User: What surface does this minibinder cover on its target, a virulence factor domain-containing protein from an Actinomycetes bacterium?

Target sequence: MIRWRDIPAQVIARRGRDTARRLMPESFQEAIDAAAMVAGLTGSDEYAASFRTERRPCGEDLEAEAEAAYQRLLAEWTPEVLRAAVRSGGLREGGAG

Starting binder, 89 residues: NPKEKKRKRRKRVLAFIEFLDEILEEVEEDKKKGKNKKKSKEEILEEIFEQIKAFFKKNKFDFKEDPELKRIMIVLIKQFLKKVLKVLQ

Structure prediction before any mutation:
Amino acid sequence: MIRWRDIPAQVIARRGRDTARRLMPESFQEAIDAAAMVAGLTGSDEYAASFRTERRPCGEDLEAEAEAAYQRLLAEWTPEVLRAAVRSGGLREGGAG
Amino acid sequence: NPKEKKRKRRKRVLAFIEFLDEILEEVEEDKKKGKNKKKSKEEILEEIFEQIKAFFKKNKFDFKEDPELKRIMIVLIKQFLKKVLKVLQ
């Protein structure tokens, strides 16, 4: 999975040359842009440095795995959670801010 | 169109992040299998840079048109190389 700070950007399920992908909705992409502006990172090296990849084992059905992860992230990242993360500069469990 | 340029850059950035992660996974797997015993760190890095150049040519990245994309790619490459060097220790 690819995220910017804590905000999910894209789900990737991969095995060898086979890949299944789910791009998070436009609202997530816009939230990442807005969070970067709040954090003062637009146009800085730290913006690019804040992209993260995470890997975990997945089952044999890459499309089913990608869809399941995508739906779990949609349920976890409600509009309210997204807005809170934007206000904290892309951090889900914002610090003592 | 600023919105279209921003969406195009985002798509390219995400594709490049995935590409770099695929290379890192191959480096990690090759080390576990001992395939890298005959190659120096410098040789492995040279092969990686050729793959990156090929990716840019294949996807027709034009950094003159989008200098911000170039800046982002350089940062991503620097971070990726740090991860590769840790694997090759």

Advisor: It covers a face built from strands, helices and loops. The binder's first helix crosses a hydrophobic patch around target Ile2 and Phe51, between the target's acidic Glu26 and Asp33 and its basic Arg14, Arg21 and Arg55. The binder's third helix rests near target Ala48 and Ala49. All structures and binding effects here, however plausible, are computed rather than measured.

User: Each round builds on the current lead, the best design so far. Which direction does binding move with Arg7Lys/Arg71Lys?

Advisor: Downward, in the prediction. Binder Arg7, in the first helix, forms a salt bridge with target Glu26, while Arg71, in the third, has no stable partner. Both substitutions preserve charge, but the variant cannot be placed reliably on the target, so the cause is unclear. The starting design stays.

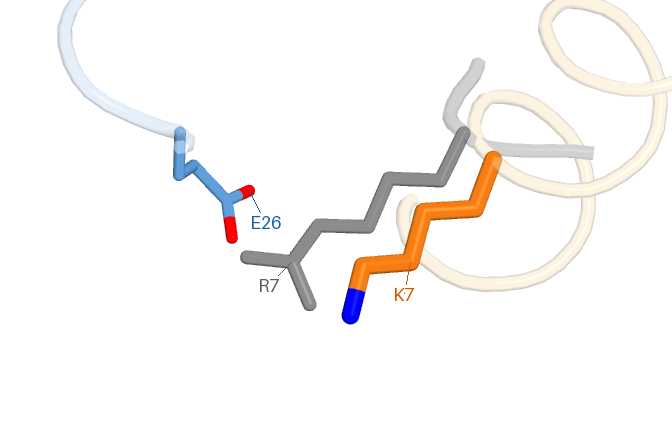
Arg7Lys beside target Glu26, with the old side chain gray, the new one orange and target residues blue. Only one of the repeated predictions is pictured each time, with dashes for its possible hydrogen bonds; the discussion ignores those that don't recur across predictions.

User: Is it true that Lys6Met would leave binding unaffected?

Advisor: No, predicted binding rises. Lys6, early in the binder's first helix, only grazes target Asp33, whereas methionine nestles against target Asp33, Met37, Thr42 and Tyr47. A flexible nonpolar chain probably suits this partly hydrophobic niche. Nearby, binder Arg10 trades its salt bridge to target Glu26 for hydrogen bonding with Gln29 and contact with Ile32. Lys6Met is carried forward.

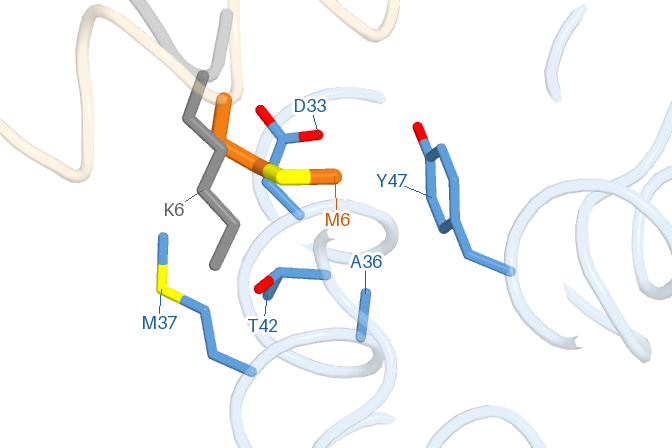
Lys6Met among target Asp33, Met37, Thr42 and Tyr47, with the old binder overlaid on the new pose.

User: Does Arg9Tyr render the binder less effective?

Advisor: Yes, it is predicted to bind far less well. Binder Arg9, in the first helix, hydrogen-bonds to the backbone of target Thr42, and tyrosine finds no lasting contact. Binder Arg10 also loses some of its hold on target Gln29, Ile32 and Asp33. The rigid ring seems unable to mimic arginine's flexible reach, and Arg9 stays.

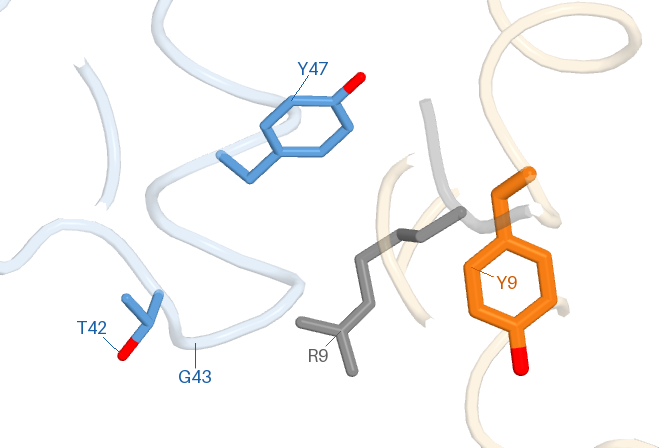
Arg9Tyr near target Thr42, Gly43 and Tyr47.

User: Which way does binding move with Glu22Gln?

Advisor: Nowhere; the prediction stays about flat. Binder Glu22, in the first helix, only brushes target Arg14. Glutamine hydrogen-bonds to target Arg14, Thr19 and the Gly16 backbone, but binder Arg71 loses a salt bridge to target Asp45, possibly offsetting the gain. The current lead is unchanged.

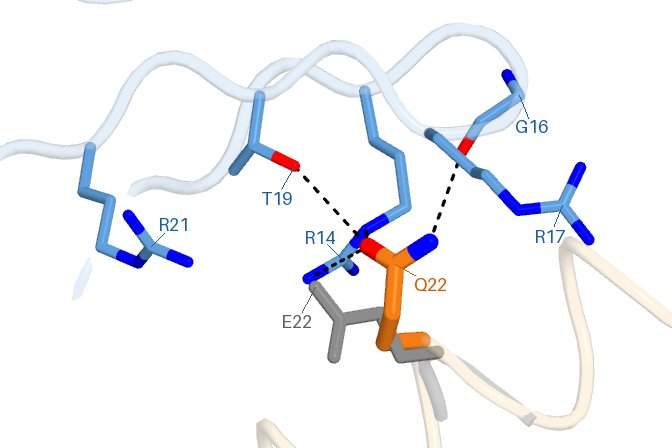
Glu22Gln near target Arg14, Gly16 and Thr19.

User: Would Val13Pro leave binding unaffected?

Advisor: No, predicted binding drops sharply. Binder Val13 lies against target Phe51, and with proline no dependable bound arrangement emerges. Proline lacks the backbone amide hydrogen that a helix relies on, so it probably distorts the first helix within the interface. The substitution is dropped.

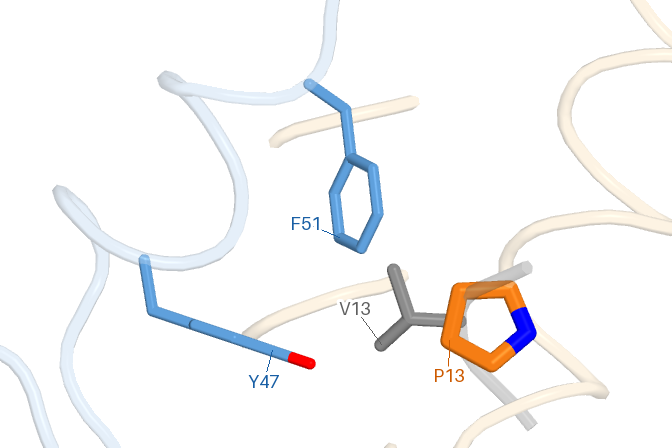
Val13Pro beside target Tyr47 and Phe51.

User: Does Glu18Ser make the binder less effective?

Advisor: No; it is modelled as about equally effective. Binder Glu18, midway along the first helix, hydrogen-bonds to target Gln10, touches Ile12 and forms a salt bridge with Arg21. Serine offers just a hydrogen bond to that arginine, suggesting that glutamate's full reach is dispensable. The current lead stands.

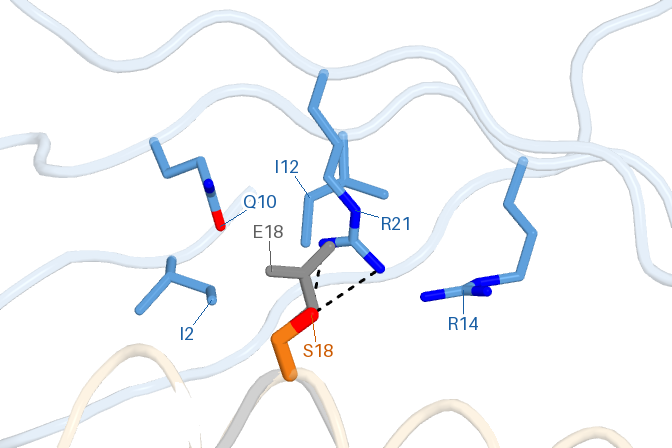
Glu18Ser facing target Gln10, Ile12 and Arg21.

User: Where does binding go with Arg7Asn/Leu76Phe?

Advisor: Steeply downward, by prediction. In the current lead, binder Arg7 skims target Glu26 and Asp33, and binder Leu76, in the third helix, rests on target Ala48. The variant's placement is too uncertain to read contacts from. The larger ring may crowd the interface, or the lost charge may matter, but the effects cannot be separated. Neither substitution is kept.

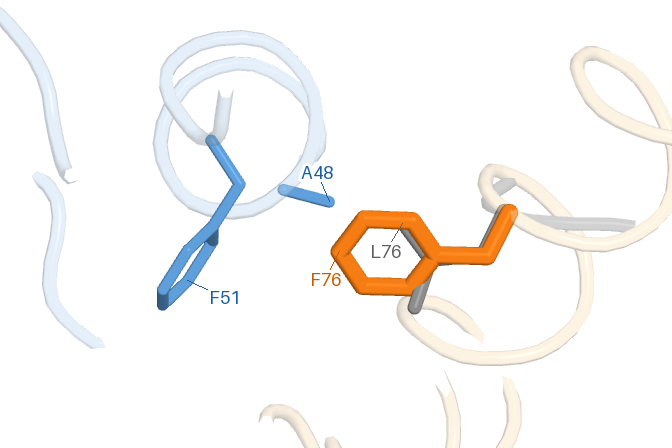
Leu76Phe near target Ala48 and Phe51.

User: Is it true that Glu18Asp/Glu22Gln would make no difference?

Advisor: No, binding is expected to rise. Binder Asp18 gives up the hydrogen bond to target Gln10, still touches Ile12, and now forms salt bridges with Arg14 as well as Arg21. Binder Gln22 again hydrogen-bonds to target Arg14 and the Gly16 backbone. Since Glu22Gln alone changes little, the gain likely comes from the shorter acid fitting between the arginines, alone or in partnership with glutamine. Both join the current lead.

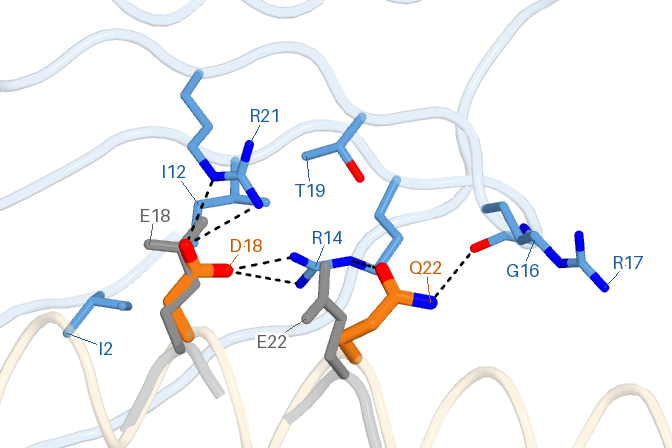
Glu18Asp/Glu22Gln facing target Ile12, Arg14, Gly16 and Arg21.

User: Does Met6Trp/Glu68Tyr render the binder less effective?

Advisor: Yes, much less, in the prediction. Binder Trp6 retains target Tyr47 but loses methionine's contacts with Asp33, Met37 and Thr42. In the binder's third helix, Glu68 touches only target Gly43, while tyrosine lies along target Thr42, Gly43 and Ser44 and hydrogen-bonds to their backbone. Tryptophan may be too bulky for the niche, though neither substitution is tested alone. Both are discarded.

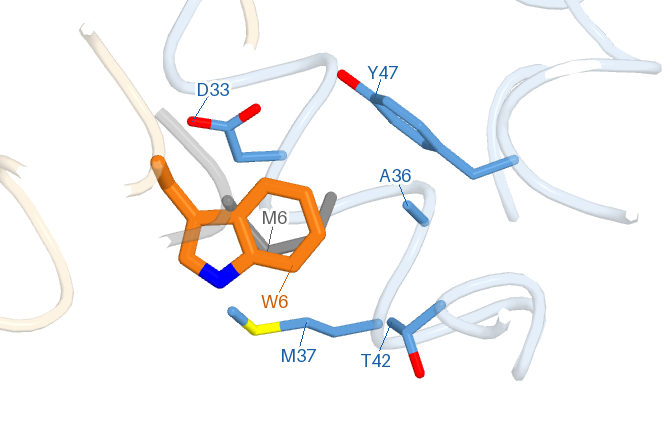
Met6Trp among target Asp33, Met37, Thr42 and Tyr47.

User: Which direction does binding move with Val13Ala?

Advisor: Upward, as modelled. Alanine keeps valine's contact with target Phe51, and binder Val75 regains contact with target Ala49. Alanine favors a helix more than valine and far more than proline, and its small size may let the binder settle closer. Val13Ala is carried forward.

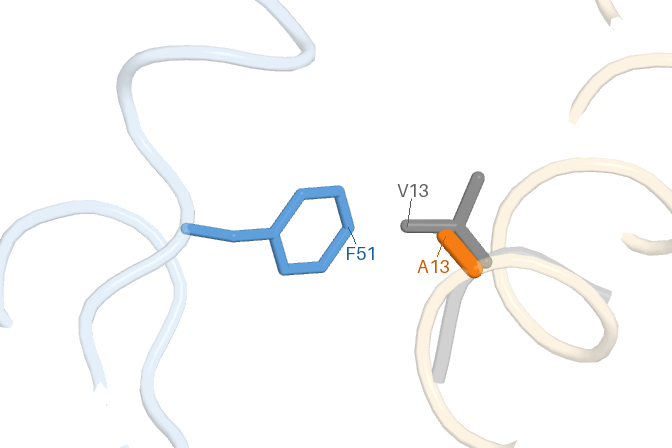
Val13Ala beside target Phe51.

User: Would binding be unaffected by Asp21Ser?

Advisor: No, it is predicted to drop. Binder Asp21, in the first helix, forms salt bridges with target Arg14 and Arg55, while serine makes no persistent contact. A neutral hydroxyl apparently cannot replace the negative charge between these arginines, so Asp21 stays.

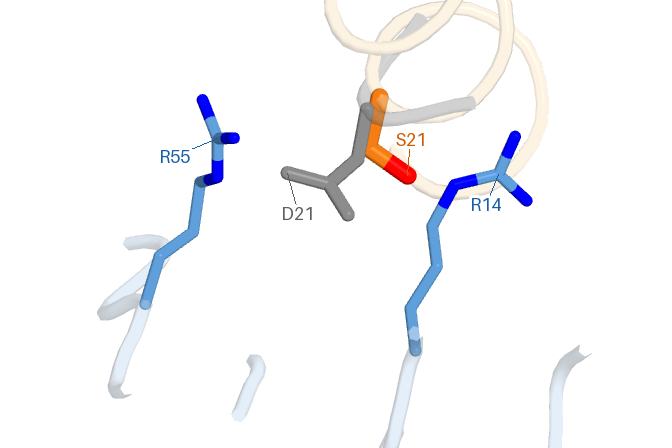
Asp21Ser near target Arg14 and Arg55.

User: Is the binder less effective with Lys33Ser?

Advisor: No; computed binding is about equal. At this far end of the binder's first helix, neither lysine nor serine steadily engages the target, which probably explains the indifference. The current lead keeps Lys33.

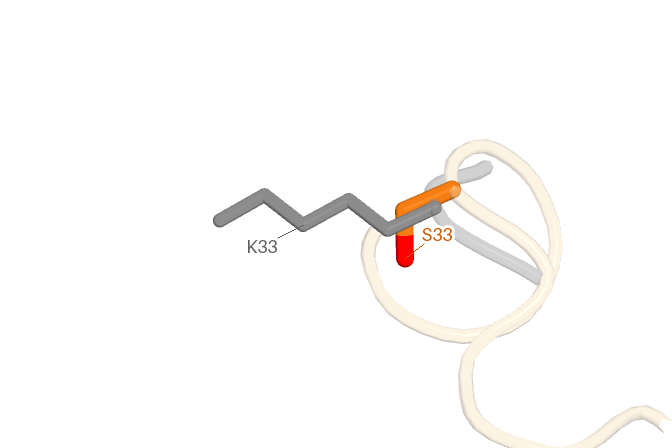
Lys33Ser, with no target residue close enough to draw.

User: Which way does Leu14Ile shift binding?

Advisor: Neither way; the prediction is roughly level. Binder Leu14, in the first helix, sits against target Ile2, Ala9 and Phe51, whereas isoleucine meets target Ala9 and Gln10. The site seems to tolerate different branching in a hydrophobic side chain of the same size. Leu14 remains.

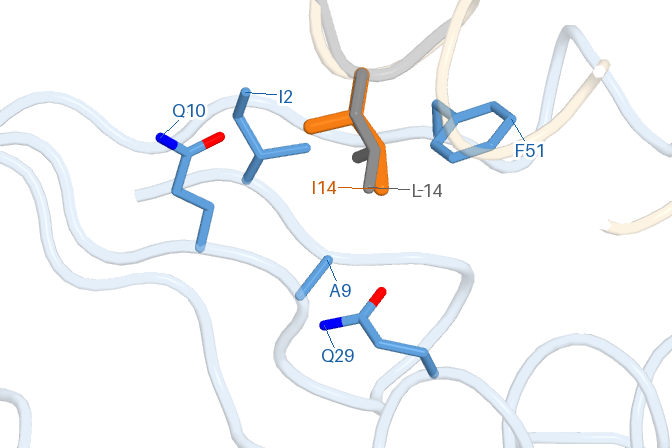
Leu14Ile among target Ile2, Ala9, Gln10 and Phe51.

User: Is it true that Gln79Trp would leave binding as it is?

Advisor: No, modelled binding falls. Binder Gln79, in the third helix, lightly touches target Ala48, Ala49 and Phe51, and tryptophan leans on target Thr53 instead. The contacts do not explain the loss, though a bulky ring may be awkward here. Gln79 is retained.

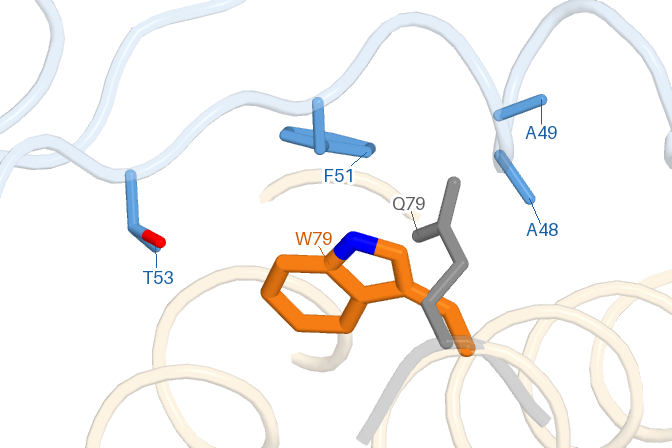
Gln79Trp near target Ala48, Ala49, Phe51 and Thr53.

User: Does Val75His make the binder less effective?

Advisor: Yes, less effective by prediction. Binder Val75, also in the third helix, fits against target Asp45, Ala48 and Ala49. Histidine keeps the alanines but loses Asp45. A compact nonpolar group likely matches this helical surface better than a polar ring, and Val75 stays.

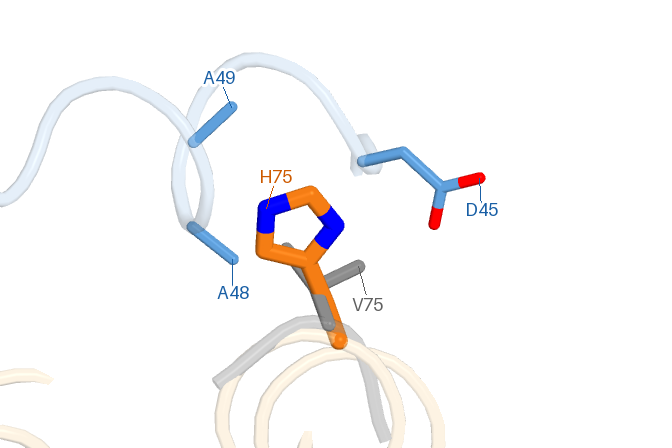
Val75His against target Asp45, Ala48 and Ala49.

User: In which direction does Leu14Ile/Glu25Ser take binding?

Advisor: Predicted binding stays essentially flat. Binder Ile14 again exchanges target Ile2 and Phe51 for Gln10. Farther along that helix, Ser25 loses glutamate's salt bridge to target Arg55 and its packing against Arg15 and Gly16, but still touches Arg14 and hydrogen-bonds to the Gly16 backbone. New contacts may compensate: binder Glu29 meets target Gly16, and binder Asp30 pairs with target Arg17. Neither substitution is adopted.

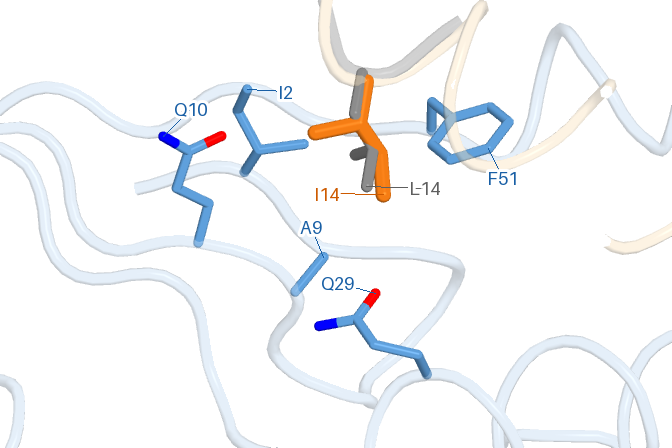
Leu14Ile near target Ile2, Ala9, Gln10 and Phe51.

User: Would Arg10Ser leave binding unaffected?

Advisor: No, a large drop is predicted. Binder Arg10, in the first helix, stretches across target Gln29, Ile32 and Asp33, hydrogen-bonding to Gln29 and forming a salt bridge with Asp33. Serine hydrogen-bonds to target Gln29 and Tyr47, but that apparently cannot make up for arginine's charge and long contact surface. Arg10 stays.

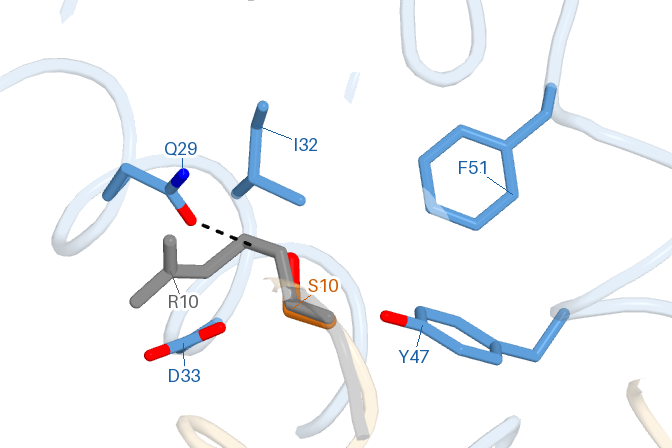
Arg10Ser among target Gln29, Ile32, Asp33 and Tyr47.

User: Which design comes out best overall?

Advisor: The one carrying Lys6Met/Val13Ala/Glu18Asp/Glu22Gln. It is predicted to bind far better than the starting design, and its interface is modelled with confidence.

Its sequence: NPKEKMRKRRKRALAFIDFLDQILEEVEEDKKKGKNKKKSKEEILEEIFEQIKAFFKKNKFDFKEDPELKRIMIVLIKQFLKKVLKVLQ

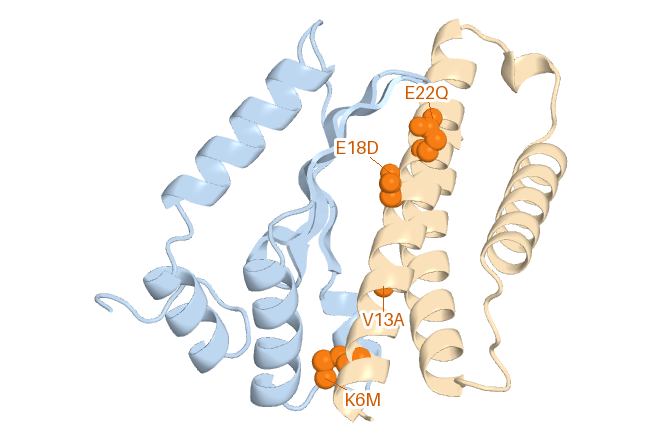
The whole final complex, with the target pale blue, the binder pale orange and side chains that differ from the start as orange spheres.

User: What does this target want from a binder?

Advisor: The predictions favor a long helix whose chemistry tracks the surface beneath it. Near its start, they favor a flexible nonpolar side chain at binder position 6, against target Met37 and Thr42, and arginines at positions 9 and 10, the first able to reach the target's Thr42 backbone and the second paired with target Asp33.

In the middle, the patch around target Ile2 and Phe51 takes a small, helix-friendly alanine at binder position 13 and larger aliphatic side chains at 14 and 17. Leucine and isoleucine both serve at 14, while the case for 17 rests on contacts alone.

Facing target Arg14, Arg21 and Arg55, the predictions favor aspartate at binder position 21, plus aspartate at 18 together with glutamine at 22. Binder Glu25 and Glu28 also pair with target Arg55, although the charge at 25 appears replaceable. On the third helix, binder Ile72 and Val75 supply compact nonpolar contact around target Ala48.

The predictions argue against proline within the interface helix, serine at binder position 10 or 21, and ring-bearing side chains at 9, 75 or 79. Aromatics at 6, 68 and 76 are also suspect, though each appears only alongside another substitution. Added hydrogen bonds alone do not ensure better predicted binding; the favored side chains match their patch of the target in size and charge.